# An antibody Fv against a Rhodococcus DUF3263 protein

The binder covers a surface of helices and loops on a DUF3263 domain-containing protein from Rhodococcus, spanning a stretch near the middle of the sequence and another near the C-terminus. All structures and binding effects described here are computed predictions, not measurements.

Target sequence: MINDSVIEDAQVIEFARRWLPYGGGTTGDLLVEFGMTPACYVARLRKILAGPAGQCLDPQLRADLDRFVAVRSARN

Starting Fv: VH: QVQLVQSGAEVKKPGASVKVSCKASGYSDTNYVIHWVRQAPGQGLEYMGWIVFKRGRTNYAQKFQGRVTMTRDTSISTVYMEVRRLRSDDTAVYYCATGGDALDVWGQGTLVTVSS VL: DIVMTQSPSSLSASVGDRVTITCRASQNIDNYLHWYQHEPGKAPKLLIYAASRLQGGVTSRFSGSGSGTDFTLTISTLQPEDFATYYCLQTLELPFTFGGGTKVDIK

Here is the predicted structure of the unmutated complex.
């Protein structure tokens, strides 16, 4: 199994854009799409927000993501 | 409506292997994850791991790493869970389950008895 | 691993009683806490997901509360069909872990 674990920031951002209005996506959705637990997903979002991709986000999406990760547990 | 149907009960000797099947029906696509949970006699529920049906990606709880293998056959909508080098304390009812936020659809369970 | 400590491990109650069962997580699990009913010879049945959300088809006699580390399942008016073992499950991080269970018996 090669490279299926490589997950691009853009994929994570698009998932978040799609599902934040509905609560951010289920654990099942995260496992299917990324093989991630909710804690891993939040950790990845925090890295995105701290990096270059986060600085280029639509301002409304950026604000929604900042609120989403602020109150949730993260694990790497 | 989603249903999970498991293979029948098995009796095995220590050192053998067992392979339990879990057939899914009622899904509109292949984007689902199957979890495995077991319960030994007189004990609580114990999580074993998961397989994403479409890609076959797996994750195993550390206790089972190296002894458990999960696979799937996409042509018949079936996942398999195999436990190798069976011991008497592997005697349990094995469940497959699926769901979104929680495990909301469960198979009927498969009793695996390991006796010398 | 996140340890889920469930209490009590067993209780005796009468039809009509209000029953409460607790789970405590060894670390913050937000609302990734779910409650199951398990009768001998049957598969577990989801009652409450995301700490407080009632699963479709489940009687409103069941309710869940809590977030973070302390969670409660409540049965408002115990019925004969509610005598079973109840489990909490956390799904914040792997491995997912169950509580030890609470057996509810007839008094």
């Amino acid at each position: 199994m090669i490279n299926d674990s490589v997950i691009e920031d853009a994929q994570v951002i698009e998932f978040a854009r799609r599902w934040l209005p509905y609560g951010g996506g289920t654990t099942g959705d995260l496992l299917v799409e990324f093989g991630m637990t909710p804690a891993c997903y939040v950790a990845r979002l925090r890295k995105i927000l701290a990096g270059p991709a986060g600085q280029c986000l639509d301002p409304q999406l950026r604000a929604d993501l900042d609120r989403f990760v602020a109150v949730r547990s993260a694990r790497n | 409506q989603v249903q999970l149907v498991q293979s029948g009960a098995e009796v095995k000797k220590p050192g053998a292997s067992v392979k339990v099947s879990c057939k899914a029906s009622g899904y509109s696509d292949t984007n689902y994850v199957i979890h495995w949970v077991r319960q030994a006699p007189g004990q609580g529920l114990e999580y074993m791991g998961w397989i994403v049906f479409k890609r076959g990606r797996t994750n195993y709880a550390q206790k089972f790493q190296g002894r458990v293998t999960m696979t799937r056959d996409t042509s018949i909508s079936t996942v398999y869970m195999e436990v190798r080098r069976l011991r008497s304390d592997d005697t349990a009812v094995y469940y497959c389950a699926t769901g979104g936020d929680a495990l909301d659809v469960w198979g009927q369970g498969t009793l695996v008895t390991v006796s010398s | 691993d996140i340890v889920m400590t469930q209490s009590p491990s067993s209780l005796s109650a009468s039809v009509g009683d209000r029953v409460t069962i607790t789970c405590r997580a060894s670390q913050n699990i937000d609302n990734y806490l779910h409650w199951y009913q398990h009768e001998p010879g049957k598969a577990p049945k989801l009652l409450i997901y995301a700490a407080s959300r009632l699963q479709g088809g489940v009687t409103s006699r069941f309710s869940g509360s809590g977030s973070g580390t302390d969670f409660t399942l409540t049965i408002s008016t115990l019925q004969p069909e509610d005598f079973a073992t109840y489990y909490c499950l956390q799904t914040l991080e792997l491995p997912f872990t169950f509580g030890g269970g609470t057996k509810v018996d007839i008094k």

Heavy- and light-chain residues carry the prefixes H: and L:, and target residues have none. Numbering runs sequentially along each chain. Each design is made from the best design so far and compared with it, and its mutations are kept only if it improves on it.

## 1. What does H:V52G/H:G99N/L:Y32M do?

H:Val52 in CDR-H2 rests against Val32, H:Gly99 in CDR-H3 grazes Gly28, and L:Tyr32 in CDR-L1 lies on Pro38. The design is expected to be a far weaker binder. No reliable binding pose emerges, so its contacts cannot be read. Losing the valine and the aromatic ring could both matter, as could replacing a flexible glycine.

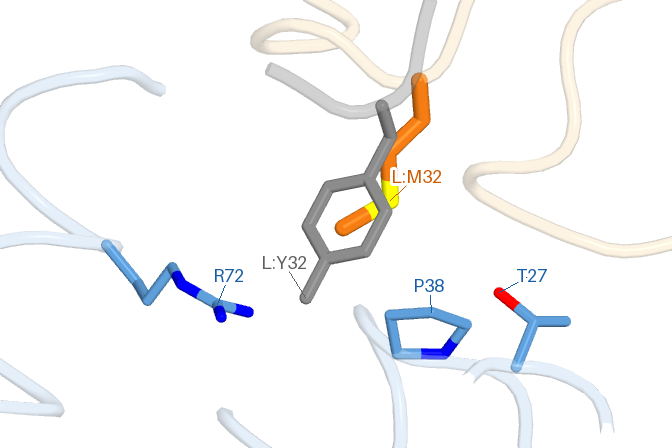
L:Y32M near Thr27, Pro38 and Arg72, with the old side chain gray, the new one orange and target residues blue. Here and below, any dashes link polar atoms that lie close in one sampled model; the text goes by what most predictions agree on, which may be fewer bonds.

## 2. How does H:Y32I/H:R57Y/L:D30H fare?

H:Tyr32 only brushes Val32. H:Arg57 hydrogen-bonds to the Phe34 backbone and touches Gly35, while L:Asp30 sits against Arg72 and hydrogen-bonds to Ser73. Together the mutations are expected to reduce affinity.

H:Ile32 remains marginal, and H:Tyr57 trades the Phe34 bond for contact with Asn3 and Asp4. L:His30 bonds to the Arg72 backbone but leaves Ser73, as do the L:Asn28 side-chain bond and the L:Leu92 packing. That retreat from Ser73 is a plausible cause, though no mutation is isolated.

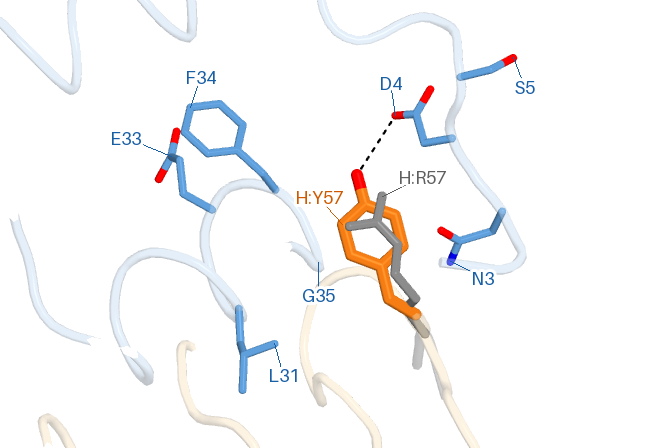
H:R57Y with Asn3, Asp4, Phe34 and Gly35.

## 3. What happens with L:T91E?

L:Thr91 in CDR-L3 is at the edge of contact with Thr27 and Pro38. Predicted affinity is essentially unchanged. The glutamate is just as loosely engaged, so its charge apparently finds little to attract or repel it.

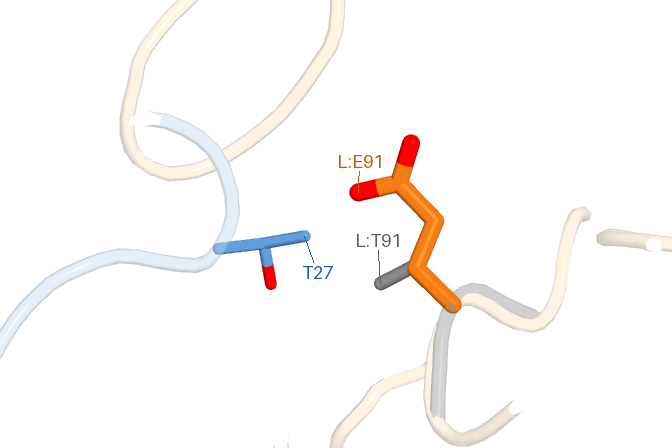
L:T91E beside Thr27.

## 4. What is the effect of H:V33S?

H:Val33 in CDR-H1 presses against Leu31 on a target helix. This single mutation is expected to reduce affinity sharply. Serine only skims Leu31 and Val32. A small polar side chain probably cannot cover this hydrophobic patch as the branched valine does.

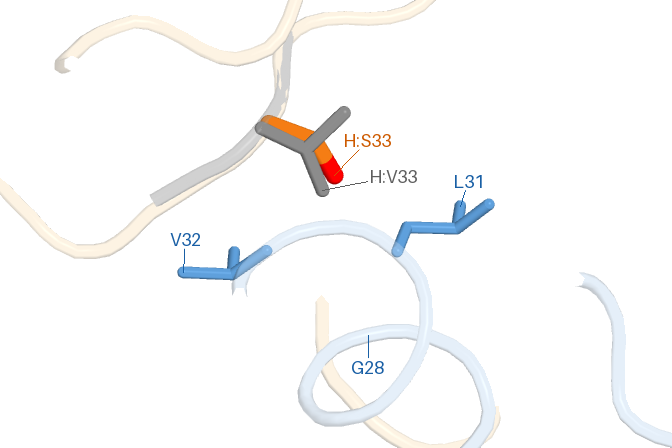
H:V33S with Gly28, Leu31 and Val32.

## 5. What comes of H:R55P/H:G99L/L:Y32D?

H:Arg55 has no lasting target contact, H:Gly99 lies just within reach of Gly28, and L:Tyr32 covers Pro38. A much weaker binder is expected.

H:Pro55 stays clear of the target and H:Leu99 meets Thr27, but L:Asp32 hardly reaches Pro38. The H:Val52 packing and the bonds from H:Arg57 to Phe34 and L:Asn28 to Ser73 disappear. Aspartate is a poor substitute for an aromatic face against proline, although the heavy-chain mutations may also disturb their loops.

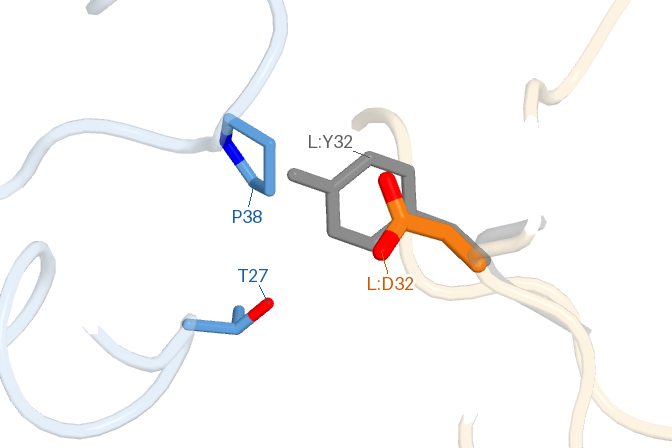
L:Y32D near Thr27 and Pro38.

## 6. How does L:L92D compare?

L:Leu92 makes a backbone hydrogen bond with Ala39, and it nestles against Ala39 and Ser73. Aspartate here is expected to give a weaker binder.

The backbone bond survives, and L:Asp92 and L:Asp30 form salt bridges with Arg72. However, the leucine's packing goes, along with bonds from L:Asn28 and L:Asp30 to Ser73 and the H:Trp50 contact with Gly35. The new charge pairs seem not to repay the lost fit.

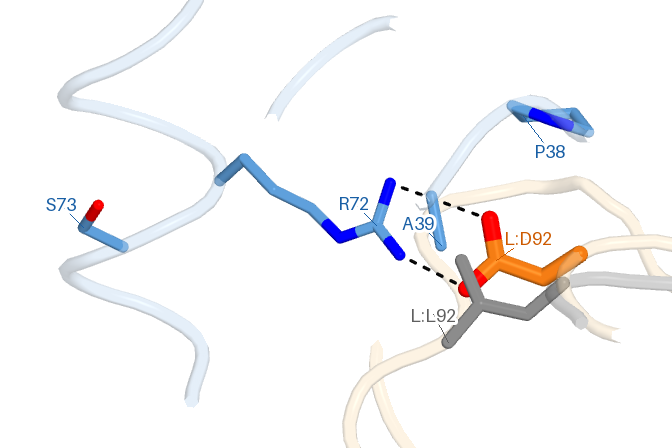
L:L92D with Pro38, Ala39, Arg72 and Ser73.

## 7. Where does H:W50Y/L:Y32T/L:L94I lead?

H:Trp50 spans Leu31 and Gly35, L:Tyr32 rests on Pro38, and L:Leu94 touches Thr37. The combination is expected to reduce affinity greatly, and the model cannot place the Fv with confidence. Shrinking both aromatic side chains may remove too much contact surface, but the individual effects cannot be separated.

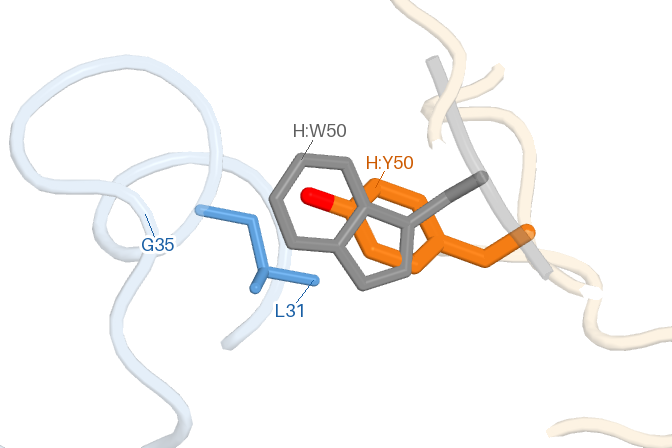
H:W50Y near Leu31 and Gly35.

## 8. What does L:L92V do?

This mutation shortens the leucine that contacts Ala39 and Ser73 while keeping it hydrophobic. It is expected to reduce affinity. Valine retains the backbone bond to Ala39 but packs against neither residue, suggesting that the position needs leucine's reach and shape as well as its nonpolar character.

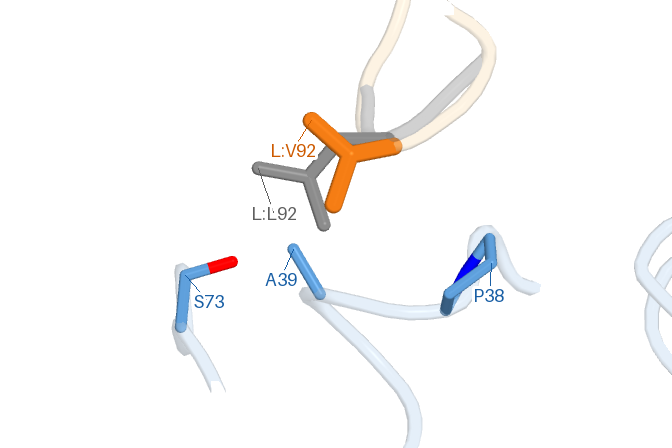
L:L92V with Pro38, Ala39 and Ser73.

## 9. What happens with H:G100P?

H:Gly100 in CDR-H3 is joined to Gly28 by a hydrogen bond between their backbones. The proline design is expected to be a weaker binder. It keeps that bond and adds a backbone bond to Thr26, so the contacts do not explain the result. Proline's rigid ring may strain the loop.

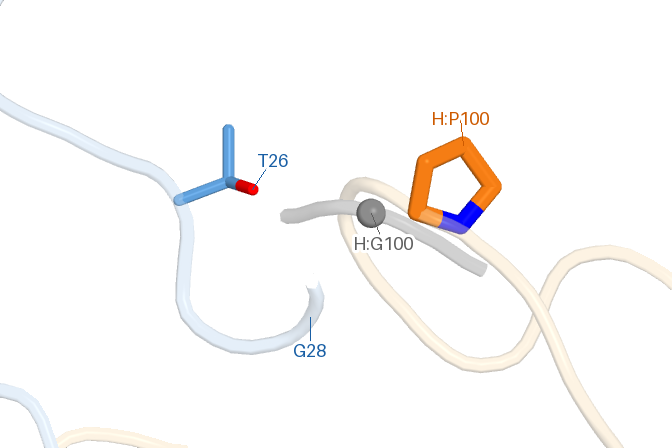
H:G100P with Thr26 and Gly28.

## 10. What is the effect of L:E93D?

L:Glu93 in CDR-L3 lies against Arg75 and forms a salt bridge with it. The mutation is expected to enhance affinity, and it is carried forward.

Aspartate keeps the salt bridge, hydrogen-bonds to Thr37 and contacts Ala39, although L:Asn28 loses its side-chain bond to Ser73. The shorter side chain appears to hold its carboxylate where it can serve both Thr37 and Arg75.

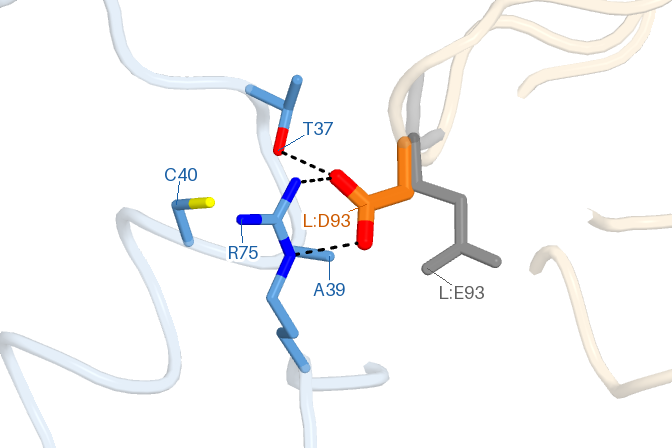
L:E93D with Thr37, Ala39, Cys40 and Arg75.

## 11. How does L:T91E fare alongside L:Asp93?

In this background, L:Thr91 still only grazes Thr27 and Pro38. Binding is again predicted to be about the same. The glutamate stays peripheral, and a new contact between L:Phe96 and Thr37 brings no evident benefit.

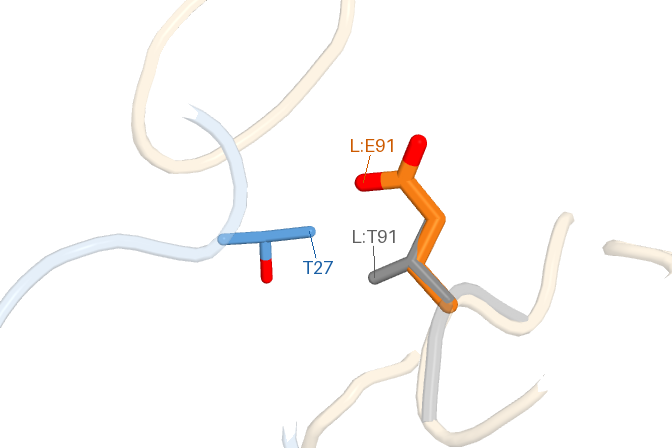
L:T91E beside Thr27.

## 12. What comes of H:N31S/L:T91E/L:L94D?

H:Asn31 in CDR-H1 leans on Val32, L:Thr91 has little contact, and L:Leu94 sits against Thr37. This design is expected to be a stronger binder, and all three mutations are kept.

L:Asp94 stays on Thr37 and adds a salt bridge to Arg75, while L:Glu91 makes a backbone bond to Thr27. H:Gly100 bonds to Thr26, L:Asn28 regains its Ser73 bond, and L:Phe96 meets Thr37. H:Ser31 and H:Val52 scarcely touch Val32, and H:Arg57 loses its Phe34 bond. A polar residue may suit the Thr37 and Arg75 surroundings better than leucine, but L:L94D is not tested alone.

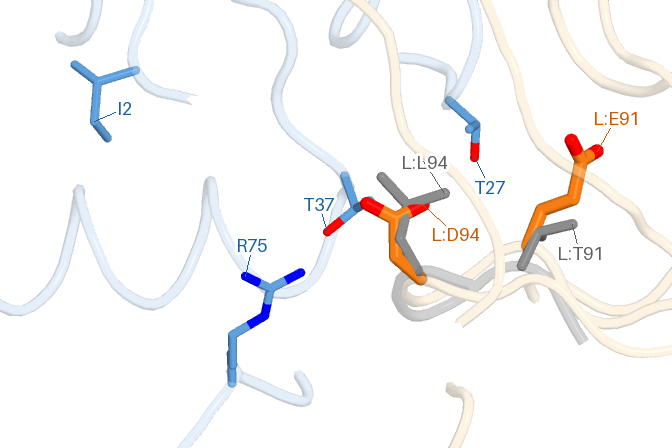
L:L94D and L:T91E with Thr27, Thr37 and Arg75.

## 13. How does H:S31N compare?

This reversion restores the starting residue where H:Ser31 just brushes Val32. No appreciable change in affinity is expected. Asparagine recovers the Val32 packing, so that contact seems to count for little, and H:N31S is unlikely to explain the previous gain. Serine stays.

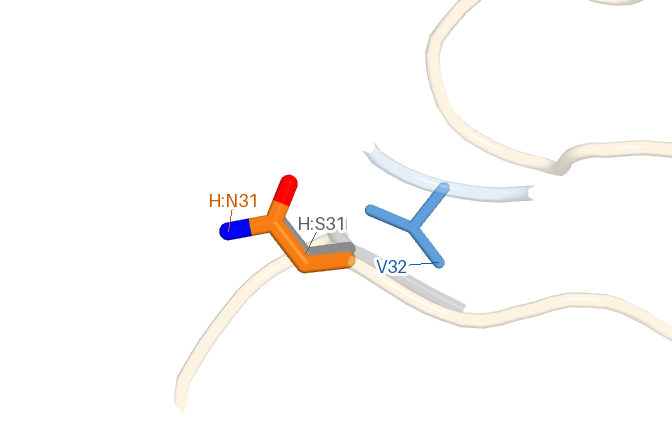
H:S31N beside Val32.

## 14. Where does H:R55E/H:G100S/L:D94N lead?

H:Arg55 skims Glu33 and Phe34, H:Gly100 bonds through its backbone to Thr26 and Gly28, and L:Asp94 contacts Thr37 and pairs with Arg75. The design is expected to bind about equally well.

H:Glu55 has no stable contact. H:Ser100 keeps the backbone bonds and adds side-chain bonds to Thr26 and Asp29. L:Asn94 holds Thr37 without the salt bridge, while H:Asp101 leaves Thr26 and some bonds to Ser73 lapse. Gains and losses may cancel, or that salt bridge may be dispensable.

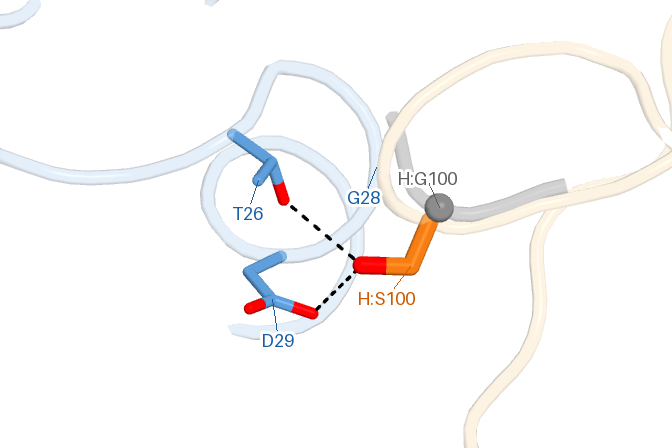
H:G100S with Thr26, Gly28 and Asp29.

## 15. What does H:T30D/H:V52S/L:E91T do?

H:Thr30 is away from the target, H:Val52 now only grazes Leu31 and Val32, and L:Glu91 has its backbone bond to Thr27. Predicted affinity stays level.

H:Asp30 and H:Ser52 make no lasting contact, and L:Thr91 loses the Thr27 bond. H:Arg57 recovers its Phe34 bond, while the H:Gly100 bond to Thr26, the L:Asn28 side-chain bond and the L:Asp94 salt bridge drop out. These positions look tolerant, and the result casts further doubt on the need for that salt bridge.

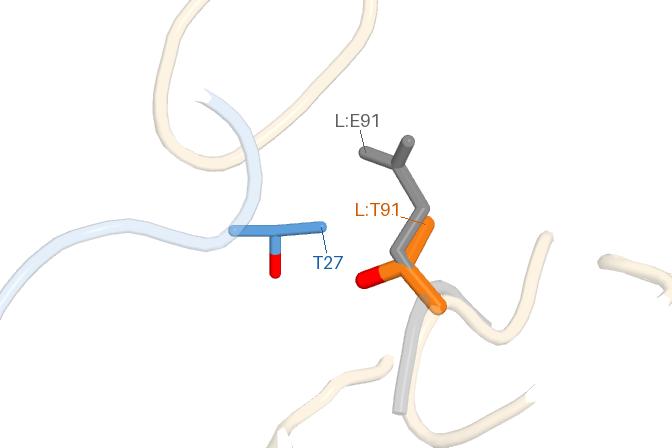
L:E91T beside Thr27.

## 16. What happens with H:Y32Q/L:Y32W/L:L92S?

H:Tyr32 is marginal at Val32, L:Tyr32 lies on Pro38, and L:Leu92 fits against Ala39 and Ser73. This set is expected to make a far weaker binder.

H:Gln32 stays marginal, and L:Trp32 contacts Thr26 as well as Pro38. L:Ser92 keeps only the backbone bond to Ala39, and the hold of L:Asn28 and L:Asp30 on Ser73 loosens. Losing the leucine probably contributes, as in designs 6 and 8, and the bulkier tryptophan may add to the cost.

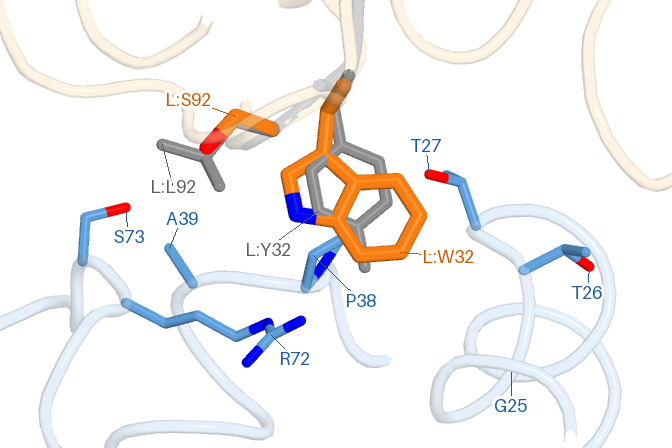
L:Y32W and L:L92S with Thr26, Pro38, Ala39 and Ser73.

## 17. How does H:D101E/L:I29V/L:D30S fare?

H:Asp101 rests on Thr26, L:Ile29 is at the fringe of Ser73, and L:Asp30 touches Arg72 and bonds to the side chain and backbone of Ser73. The mutations are expected to reduce affinity.

H:Glu101 still meets Thr26, but L:Val29 is out of contact and L:Ser30 hardly reaches Arg72. L:Asn28 shifts from Ser73 to the Ala74 backbone, and L:Leu92 also leaves Ser73. As in design 2, replacing L:Asp30 accompanies the unravelling of this network, which makes it the likeliest cause.

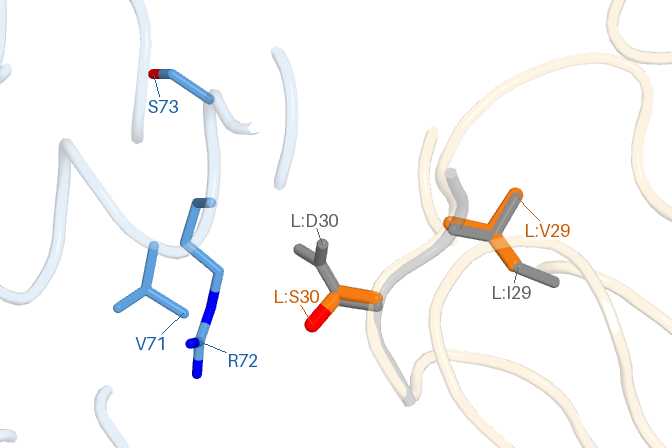
L:D30S and L:I29V with Val71, Arg72 and Ser73.

## 18. What is the effect of H:Y32L/H:R55F/L:I29V?

All three old residues make only glancing contact: H:Tyr32 with Val32, H:Arg55 with Glu33 and Phe34, and L:Ile29 with Ser73. A binder of similar strength is expected.

H:Leu32 remains peripheral, H:Phe55 reaches Ile2, L:Val29 is out of contact, and L:Asn28 loses its side-chain bond to Ser73. These rim positions seem permissive, which argues against L:I29V as the main problem in design 17.

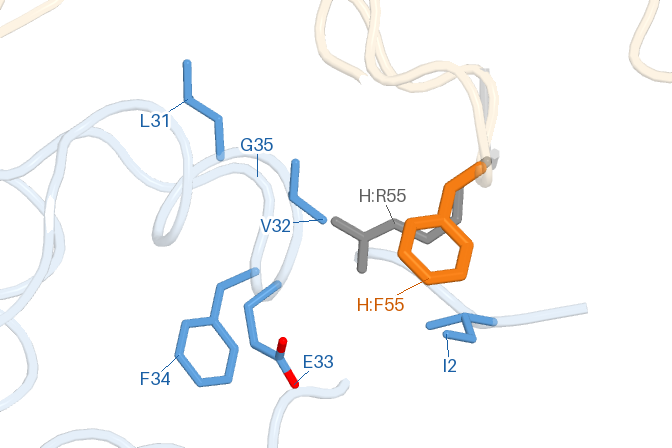
H:R55F with Ile2, Glu33 and Phe34.

## What does this target want from a binder?

The best design overall is design 12, carrying H:N31S/L:T91E/L:E93D/L:L94D. It is expected to be a far stronger binder than the starting Fv, and its interface is modelled with confidence.

Final Fv: VH: QVQLVQSGAEVKKPGASVKVSCKASGYSDTSYVIHWVRQAPGQGLEYMGWIVFKRGRTNYAQKFQGRVTMTRDTSISTVYMEVRRLRSDDTAVYYCATGGDALDVWGQGTLVTVSS VL: DIVMTQSPSSLSASVGDRVTITCRASQNIDNYLHWYQHEPGKAPKLLIYAASRLQGGVTSRFSGSGSGTDFTLTISTLQPEDFATYYCLQELDDPFTFGGGTKVDIK

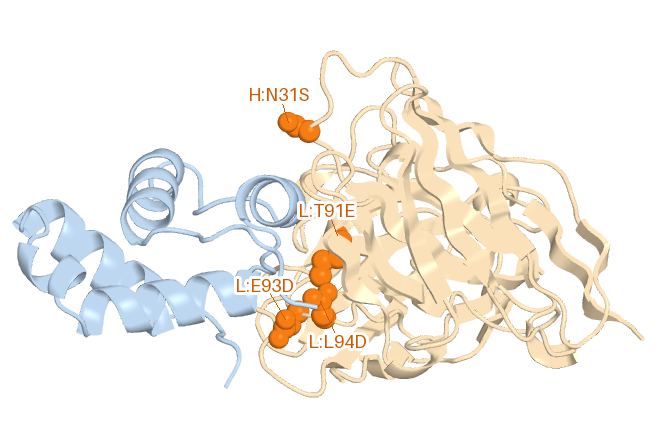
The final complex, with the target pale blue, the binder pale orange and side chains that differ from the start as orange spheres.

The predictions favor hydrophobic cover for Leu31 and Val32, chiefly from H:Val33, with H:Trp50 and L:Phe96 also on Leu31. They favor leucine at L:92 against Ala39 and Ser73, and a flexible glycine over proline at H:100, whose backbone meets Thr26 and Gly28. Every design that replaces L:Tyr32 on Pro38 is predicted to be far weaker, though each has other mutations too.

Among polar contacts, the clearest preference is a short acidic side chain at L:93, reaching Thr37 and Arg75. With less certainty, the predictions favor aspartate at L:30 for Ser73 and a small polar residue at L:94. Positions H:31, H:55 and L:91 show some latitude.

The changes they disfavor are shrinking the well-fitted hydrophobic side chains at H:33 and L:92, stiffening CDR-H3, and giving up the fit around Ser73, even in exchange for new salt bridges.